Nanobody recognition of a single-stranded DNA-binding protein

An arginine stands in a loop of the target, a single-stranded DNA-binding protein, offering a long side chain to pack against and a charged tip that can donate hydrogen bonds. Nearby strands supply a mixture of polar, aromatic and aliphatic residues.

Target sequence: MITLKGTVSHLKVLKLSNSPLVYFQLDNQHCLIAKHSLNFLADVENGMQVIVGGQFNSRNQFVAAKYAVLGKTRIMIDMENFQQSHSIS

Starting nanobody sequence: EVQLVESGGGLVQPGGSLTLSCAASGFTFDDYLMAWYRQAPGKKRELVAGITTGGITHYDDSVKGRFTISRDNAKNSVYLQMNSLRAEDTAVYYCARHDPRSFDPSDDVWGQGTLVTVSS

In silico complex, binder last:
């Protein structure tokens, strides 16, 4: 698995479906994502820093299988989960 | 006119080395993904090595550690250094250009190929 990190730009849906094919750049590196791509579109927008993990396909294109948005701290994640659990009580 | 011209193929003994070259013309070379493919008799064409616009390389597992892809943007050329050659590396080797923004295989550009034969 190859890991790439950078700032997202040129985010575009190339093929609409229940698992859309999405194109984006990380700095100047061209990337595709199809696995978890609905989640990717919900979590990611141009200007965000992300790290992706993936592989090159048989057409020499980088295809991401995993992603994480950089800049969220463990404390921020824990507070979001805590607030969601306790705001109902 | 967009052209890719491969050279450097030939007959070589097992364990030997060859360097393949691909001269590109008719397009802005720096903007494209470049790759080497090979096709053995009776087999499908397969990716051997690729190099991105930013210089990131990747290899088929069968050639990893033996082959090295590189590009020289000033010379509009891509190279494949092949070391420790084996009989199973015998194939016609093709240079290819991929548009990083295209998902249509018909937009790929191919050279005519150069034959590599590994035989004692």
């Amino acid at each position: 698995m190859i890991t790439l990190k950078g700032t997202v730009s040129h985010l575009k849906v190339l093929k609409l479906s229940n698992s859309p094919l999405v194109y984006f750049q990380l700095d100047n590196q061209h990337c595709l994502i199809a696995k978890h791509s609905l989640n990717f579109l919900a979590d990611v927008e141009n200007g965000m820093q992300v790290i992706v993990g993936g592989q090159f396909n048989s057409r020499n294109q980088f295809v991401a299988a995993k992603y994480a948005v950089l800049g969220k701290t463990r404390i921020m994640i824990d507070m979001e989960n805590f607030q969601q659990s306790h705001s109902i009580s | 006119e967009v052209q890719l011209v491969e050279s450097g193929g030939g007959l070589v003994q097992p364990g030997g080395s060859l360097t393949l070259s691909c001269a590109a013309s008719g397009f802005t070379f720096d903007d494209y993904l470049m790759a080497w493919y090979r096709q053995a008799p009776g087999k499908k064409r397969e990716l051997v090595a690729g190099i991105t616009t930013g210089g990131i390389t990747h290899y088929d597992d069968s050639v990893k550690g033996r082959f090295t892809i590189s590009r020289d943007n000033a010379k509009n050329s891509v190279y494949l250094q092949m070391n420790s050659l084996r009989a199973e590396d015998t194939a016609v080797y093709y240079c290819a250009r991929h548009d990083p923004r295209s998902f249509d295989p018909s937009d790929d550009v191919w050279g005519q190929g150069t034959l590599v034969t590994v035989s004692s």

All structures and effects on binding described here are computed, and none is measured in a laboratory. Residues are numbered sequentially along each chain, without an antibody numbering scheme. Each variant is made from, and compared with, the best design so far, called the baseline.

(1) F103Y, in the binder's CDR3, is computed to be strongly favorable. The starting design has no reliable placement on the target, whereas the variant settles with Y103 against target K15 and L21. An aromatic ring suits leucine and the hydrocarbon stem of lysine, but phenylalanine has one too, so these contacts do not explain why the hydroxyl helps. F103Y is carried forward.

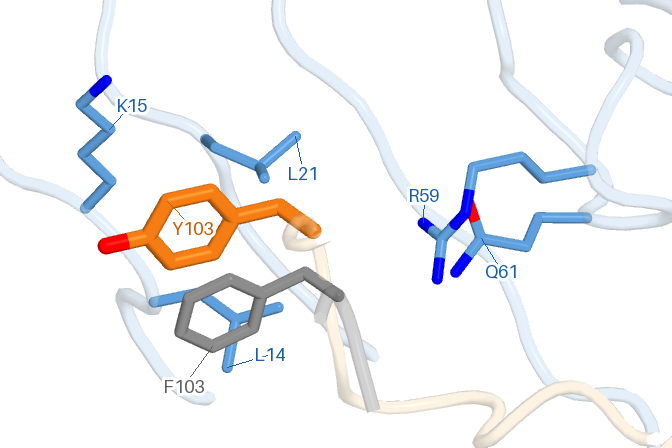
F103Y is shown with the old side chain in gray, the new one in orange, and target L14, K15, L21, R59 and Q61 in blue. Each close-up shows one of several predicted models, with close polar atoms joined by dashes; a bond that most other predictions lack is treated as absent in the text.

(2) H58W, in CDR2, is computed to be strongly unfavorable. Binder H58 rests against target F56 and N60 and hydrogen-bonds to N60. With tryptophan, no dependable complex emerges, perhaps because the larger ring cannot fit while preserving that bond.

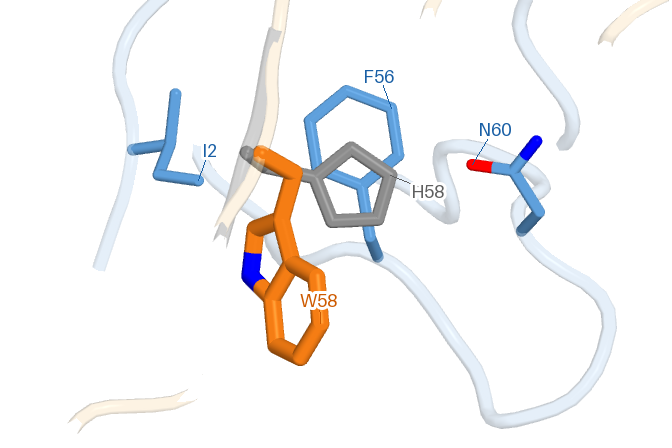
H58W is laid onto the baseline pose beside target I2, F56 and N60.

(3) A smaller residue at the same position, H58T, is also computed to be strongly unfavorable. The binder's placement again becomes uncertain, so bulk is not the whole story. Threonine is polar, but probably too short to replace histidine's combination of packing and hydrogen bonding.

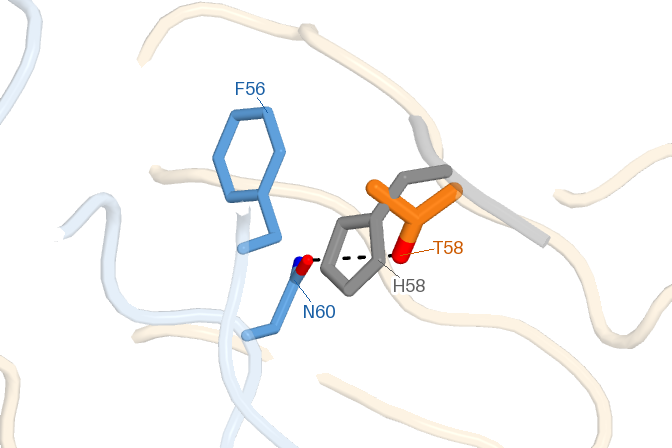
H58T is shown with target F56 and N60.

(4) For L33Q, in CDR1, the computed effect is strongly unfavorable. Leucine packs against target N60 and Q61, while glutamine instead hydrogen-bonds to the N60 backbone. Binder T53 also loses its bond to target H30. The new polar contact apparently fails to repay these losses.

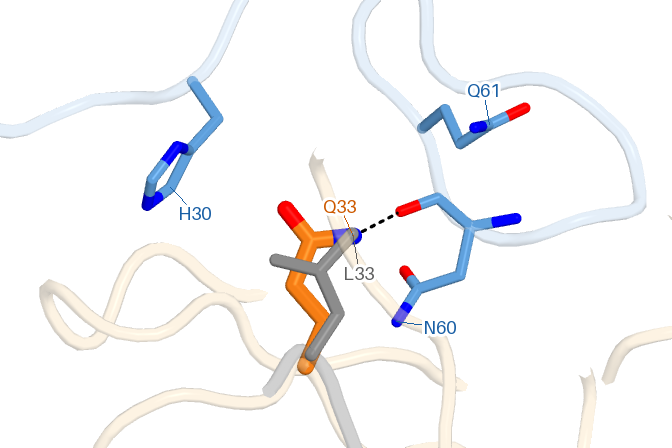
L33Q appears among target H30, N60 and Q61.

(5) A35V+Y103W, spanning CDR1 and CDR3, is computed to be highly unfavorable. In the baseline, binder A35 touches target N60 and Y103 lies on target K15 and L21. With both enlarged, the binder finds no settled position. Crowding is plausible, but either change could be responsible.

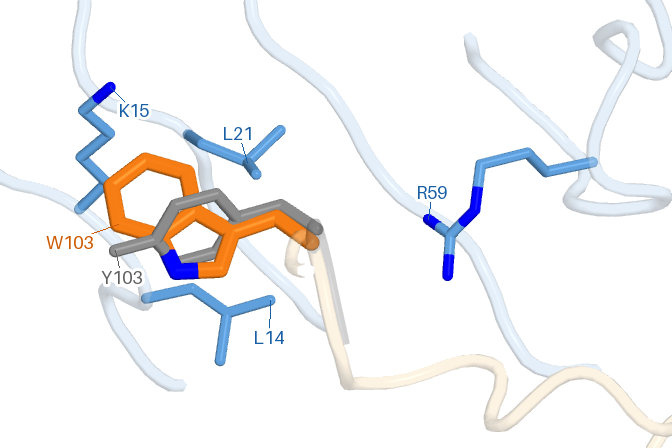
Y103W is overlaid on the baseline pose near target L14, K15, L21 and R59.

(6) L33T+G50R, in CDR1 and CDR2, gives a strongly unfavorable computed result. The complex can no longer be placed reliably. Threonine shortens a side chain that meets target N60 and Q61, while arginine adds bulk and charge where glycine only grazes N60. Their effects cannot be separated.

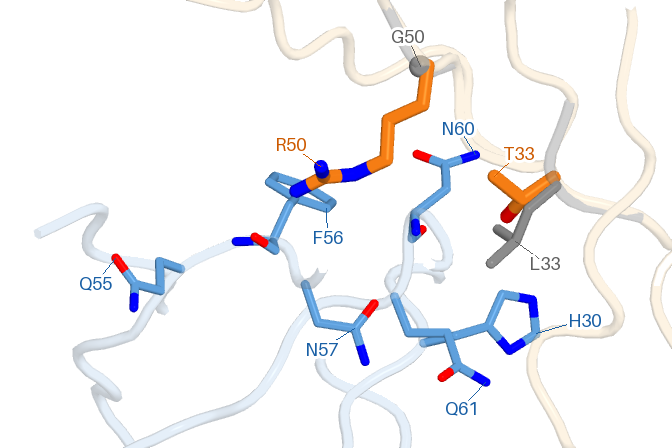
L33T+G50R is laid onto the baseline pose near target H30, F56, N57, N60 and Q61.

(7) The CDR3 pair S102V+P105A is computed to be strongly unfavorable. Binder position 102 keeps its backbone hydrogen bonds to target R59 and Q61, but alanine hardly reaches R59, which proline had packed against. Binder Y103 gains a backbone bond to R59 and leaves target K15. This suggests a shifted loop, without identifying which change causes it.

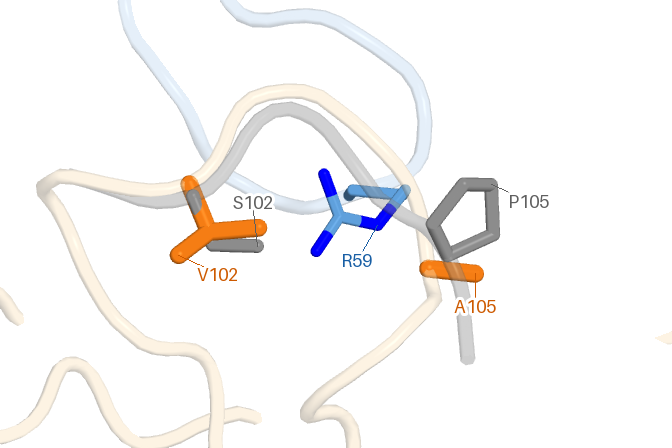
S102V+P105A is shown beside target R59.

(8) G54S+P105A, in CDR2 and CDR3, is computed to be favorable. Glycine has no persistent target contact, whereas serine hydrogen-bonds to target Q29. Alanine again gives up most of the packing on target R59. The new bond is a plausible source of the gain, and S102V now seems the likelier problem in the previous variant, although neither is tested alone. Both G54S and P105A enter the baseline.

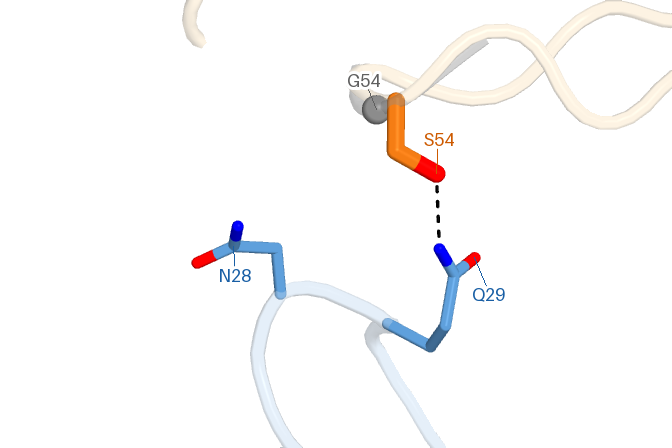
G54S is shown with target N28 and Q29.

(9) Y103S is computed to be roughly neutral. Tyrosine now lies across target L14, K15 and L21, and serine retains only K15. Binder A105 gains packing on target R59, while binder D99 loses its backbone bond to target Q61. The ring thus appears dispensable in this setting, though the baseline keeps it.

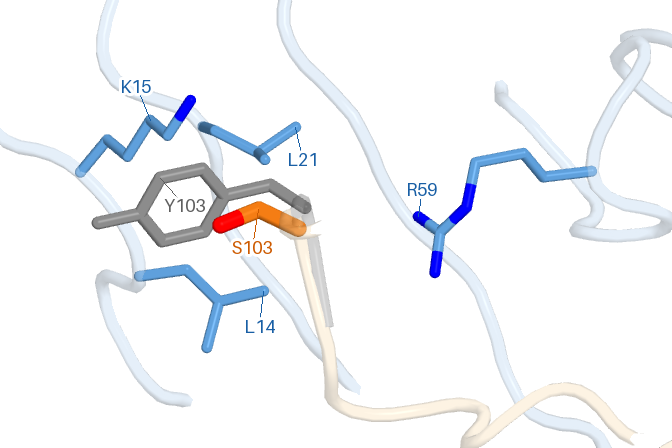
Y103S appears with target L14, K15, L21 and R59.

(10) For I56P+Y103L, the computed outcome is strongly unfavorable. Binder I56, in CDR2, had covered target Q29 and F56, and Y103 the patch around target K15, but the variant has no trustworthy placement. Proline may distort CDR2, though leucine's contribution is unknown.

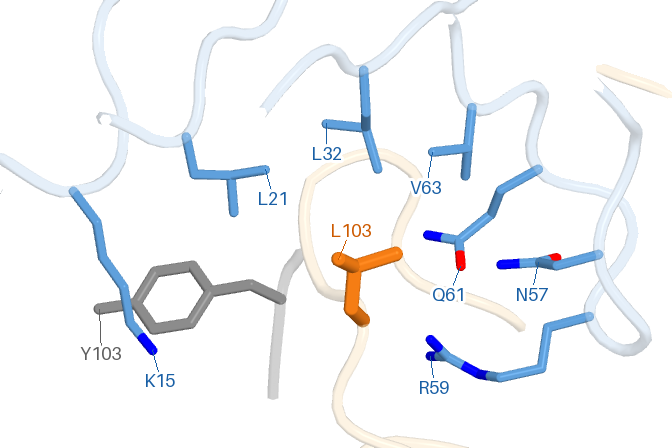
Y103L is shown with target residues including K15, L21, L32, R59 and Q61.

(11) H58F is computed to be highly unfavorable. No well-defined complex remains. Phenylalanine offers a ring for target F56 but has no side-chain nitrogen to bond with target N60. Together with the tryptophan and threonine results, this suggests that the position needs a ring that is both compact and polar.

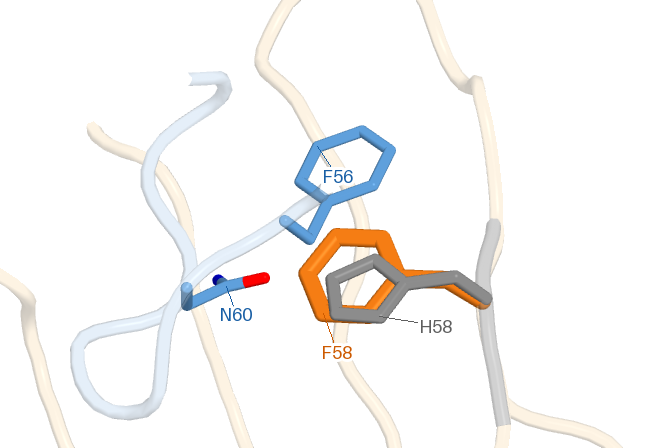
H58F is overlaid on the baseline pose beside target F56 and N60.

(12) In CDR3, H98N is computed to be favorable. Like histidine, asparagine packs against target R59 and N60 and hydrogen-bonds to the R59 backbone. It adds a bond to N60, and binder S102 gains one to R59. An amide can both donate and accept hydrogen bonds, and seems to fit this polar stretch better. H98N joins the baseline.

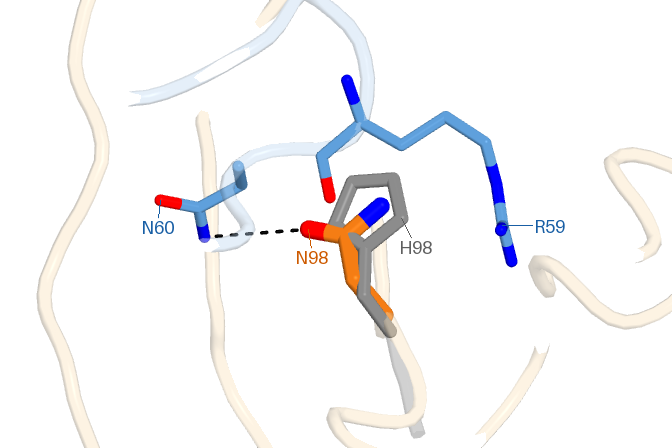
H98N is shown with target R59 and N60.

(13) L33N is computed to make little difference, and leucine stays. Asparagine trades packing on target N60 and Q61 for a bond to the N60 backbone, and binder S102 loses its added bond to target R59. Glutamine makes the same trade in variant 4 yet fares much worse. The shorter amide may be tolerated because it spares the bond from binder T53 to target H30, although the baselines also differ.

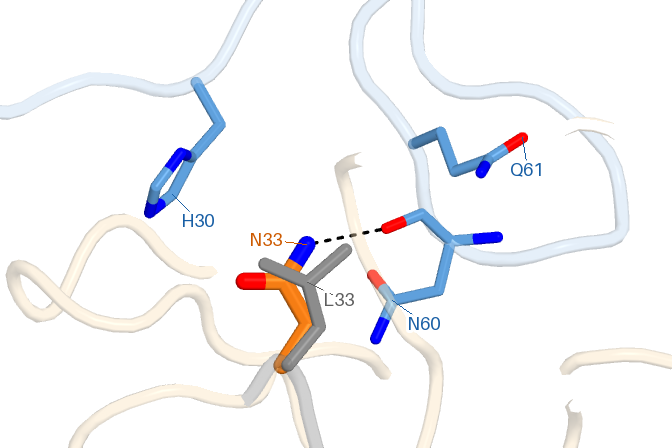
L33N appears among target H30, N60 and Q61.

(14) The computed effect of P100N, in CDR3, is strongly unfavorable. Proline sits against target H30, and with asparagine the binder has no reliable position. The change removes both a nonpolar ring and a restraint on the backbone, and either could matter.

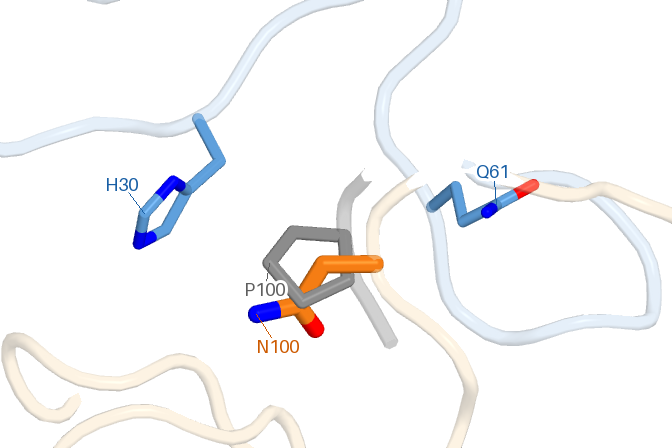
P100N is laid onto the baseline pose near target H30 and Q61.

(15) P100M is likewise computed to be strongly unfavorable. Methionine still contacts target H30, but binder R101 comes near the similarly charged target K12. Binder S102 also loses a bond to target R59, and binder Y103 leaves target L14. Since touching H30 is insufficient, proline probably serves to hold CDR3 in shape.

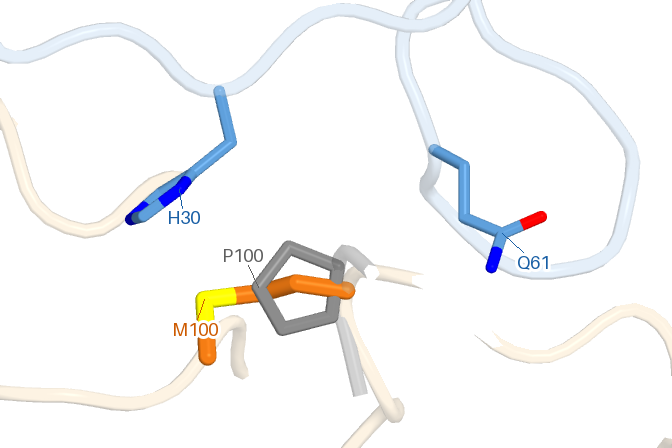
P100M is shown with target H30 and Q61.

(16) T52A+Y103P is computed to be unfavorable. In CDR2, threonine's packing on target F56 gives way to alanine's glancing contact with target Q29. Proline keeps target K15 and L21 but not L14. Binder S54 gains packing on Q29, while binder S102 loses a bond to target R59. Reduced coverage at either changed position could explain the decline.

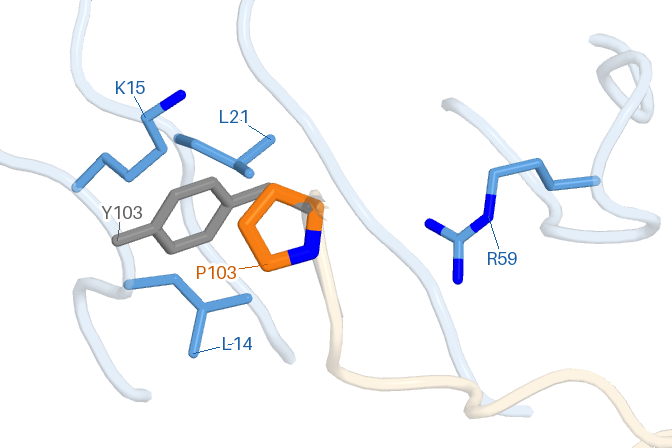
Y103P appears with target L14, K15, L21 and R59.

(17) For S54V+R101S, the computed result is essentially neutral, and neither change is kept. Valine replaces the hydrogen bond to target Q29 with packing on N28 and Q29. Serine touches target Y23, as arginine does, and binder S102 loses a bond to target R59. Both positions seem tolerant, unless opposing effects cancel.

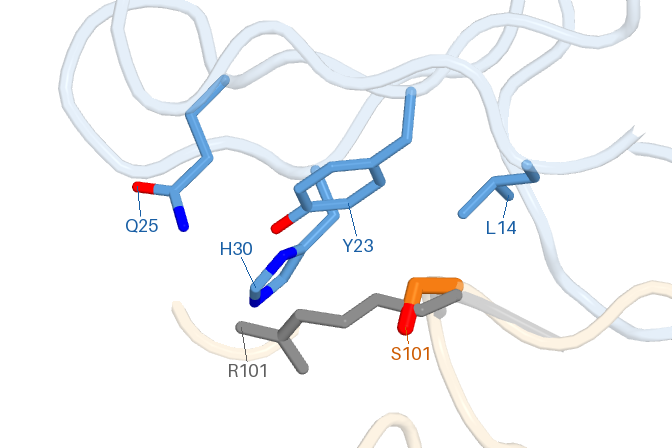
R101S is shown with target L14, Y23, Q25 and H30.

(18) D99I+A105V, both in CDR3, is computed to be highly unfavorable. In the baseline, the backbone of binder D99 bonds to target Q61 and A105 just brushes target R59. The variant has no settled placement. Two nonpolar, beta-branched residues may disturb the loop, but their individual roles are unresolved.

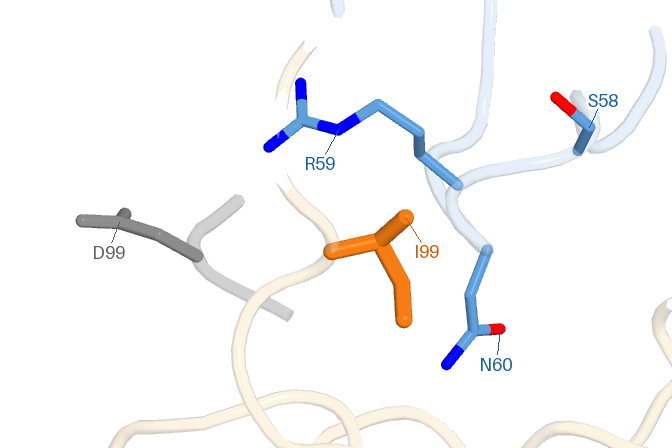
D99I is overlaid on the baseline pose near target S58, R59 and N60.

(19) I56L is computed to be about neutral. Leucine keeps the contact with target F56 and gives up the one with target Q29, suggesting that nonpolar packing on the aromatic ring is the more useful of the two. Isoleucine is retained.

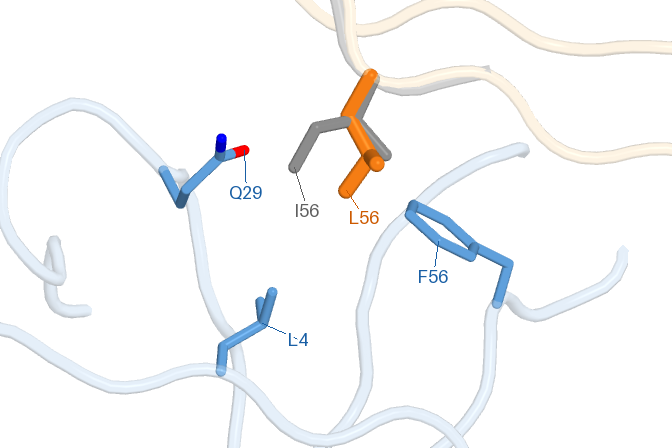
I56L is shown with target L4, Q29 and F56.

The best design overall is variant 12, which carries G54S+H98N+F103Y+P105A. It is computed to be far more favorable than the start, and its interface is predicted with confidence.

Final nanobody sequence: EVQLVESGGGLVQPGGSLTLSCAASGFTFDDYLMAWYRQAPGKKRELVAGITTSGITHYDDSVKGRFTISRDNAKNSVYLQMNSLRAEDTAVYYCARNDPRSYDASDDVWGQGTLVTVSS

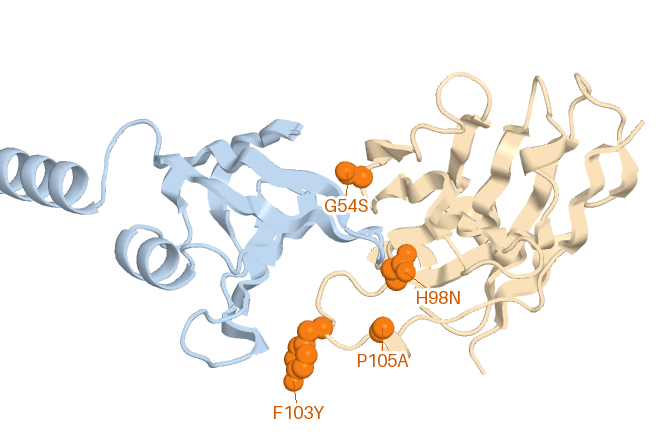
The whole final complex is shown with the target in pale blue, the binder in pale orange, and side chains that differ from the start as orange spheres.

The predictions favor a binder that surrounds target R59, N60 and Q61 with closely fitted hydrogen-bonding partners. Around N60, this means histidine at binder position 58 and asparagine at 98, supported by the M34 backbone, a small A35, and leucine or asparagine at 33. CDR3 holds R59 and Q61 through the backbones of D99, S102 and D104, while binder D108 forms a salt bridge with R59 and framework Y37 bonds to the backbone of target S58. The contacts from M34, Y37, D104 and D108 are modelled but never probed by a change.

Around this center, the predictions favor proline at binder position 100 and retain T53, both against target H30. Target F56 is covered by binder T52 and either isoleucine or leucine at 56, and serine at 54 suits target Q29. At binder position 103, tyrosine is preferred to phenylalanine, though serine does about as well on a later baseline. Positions 54 and 101 appear to allow some variety.

The predictions argue against replacing binder H58 or P100 and against glutamine at 33. Less certainly, because the evidence comes from paired changes, they also discourage added bulk at 35 and 50, proline at 56, and branched nonpolar residues at 99 and 102. A new hydrogen bond is expected to help most when the neighboring bonds survive it.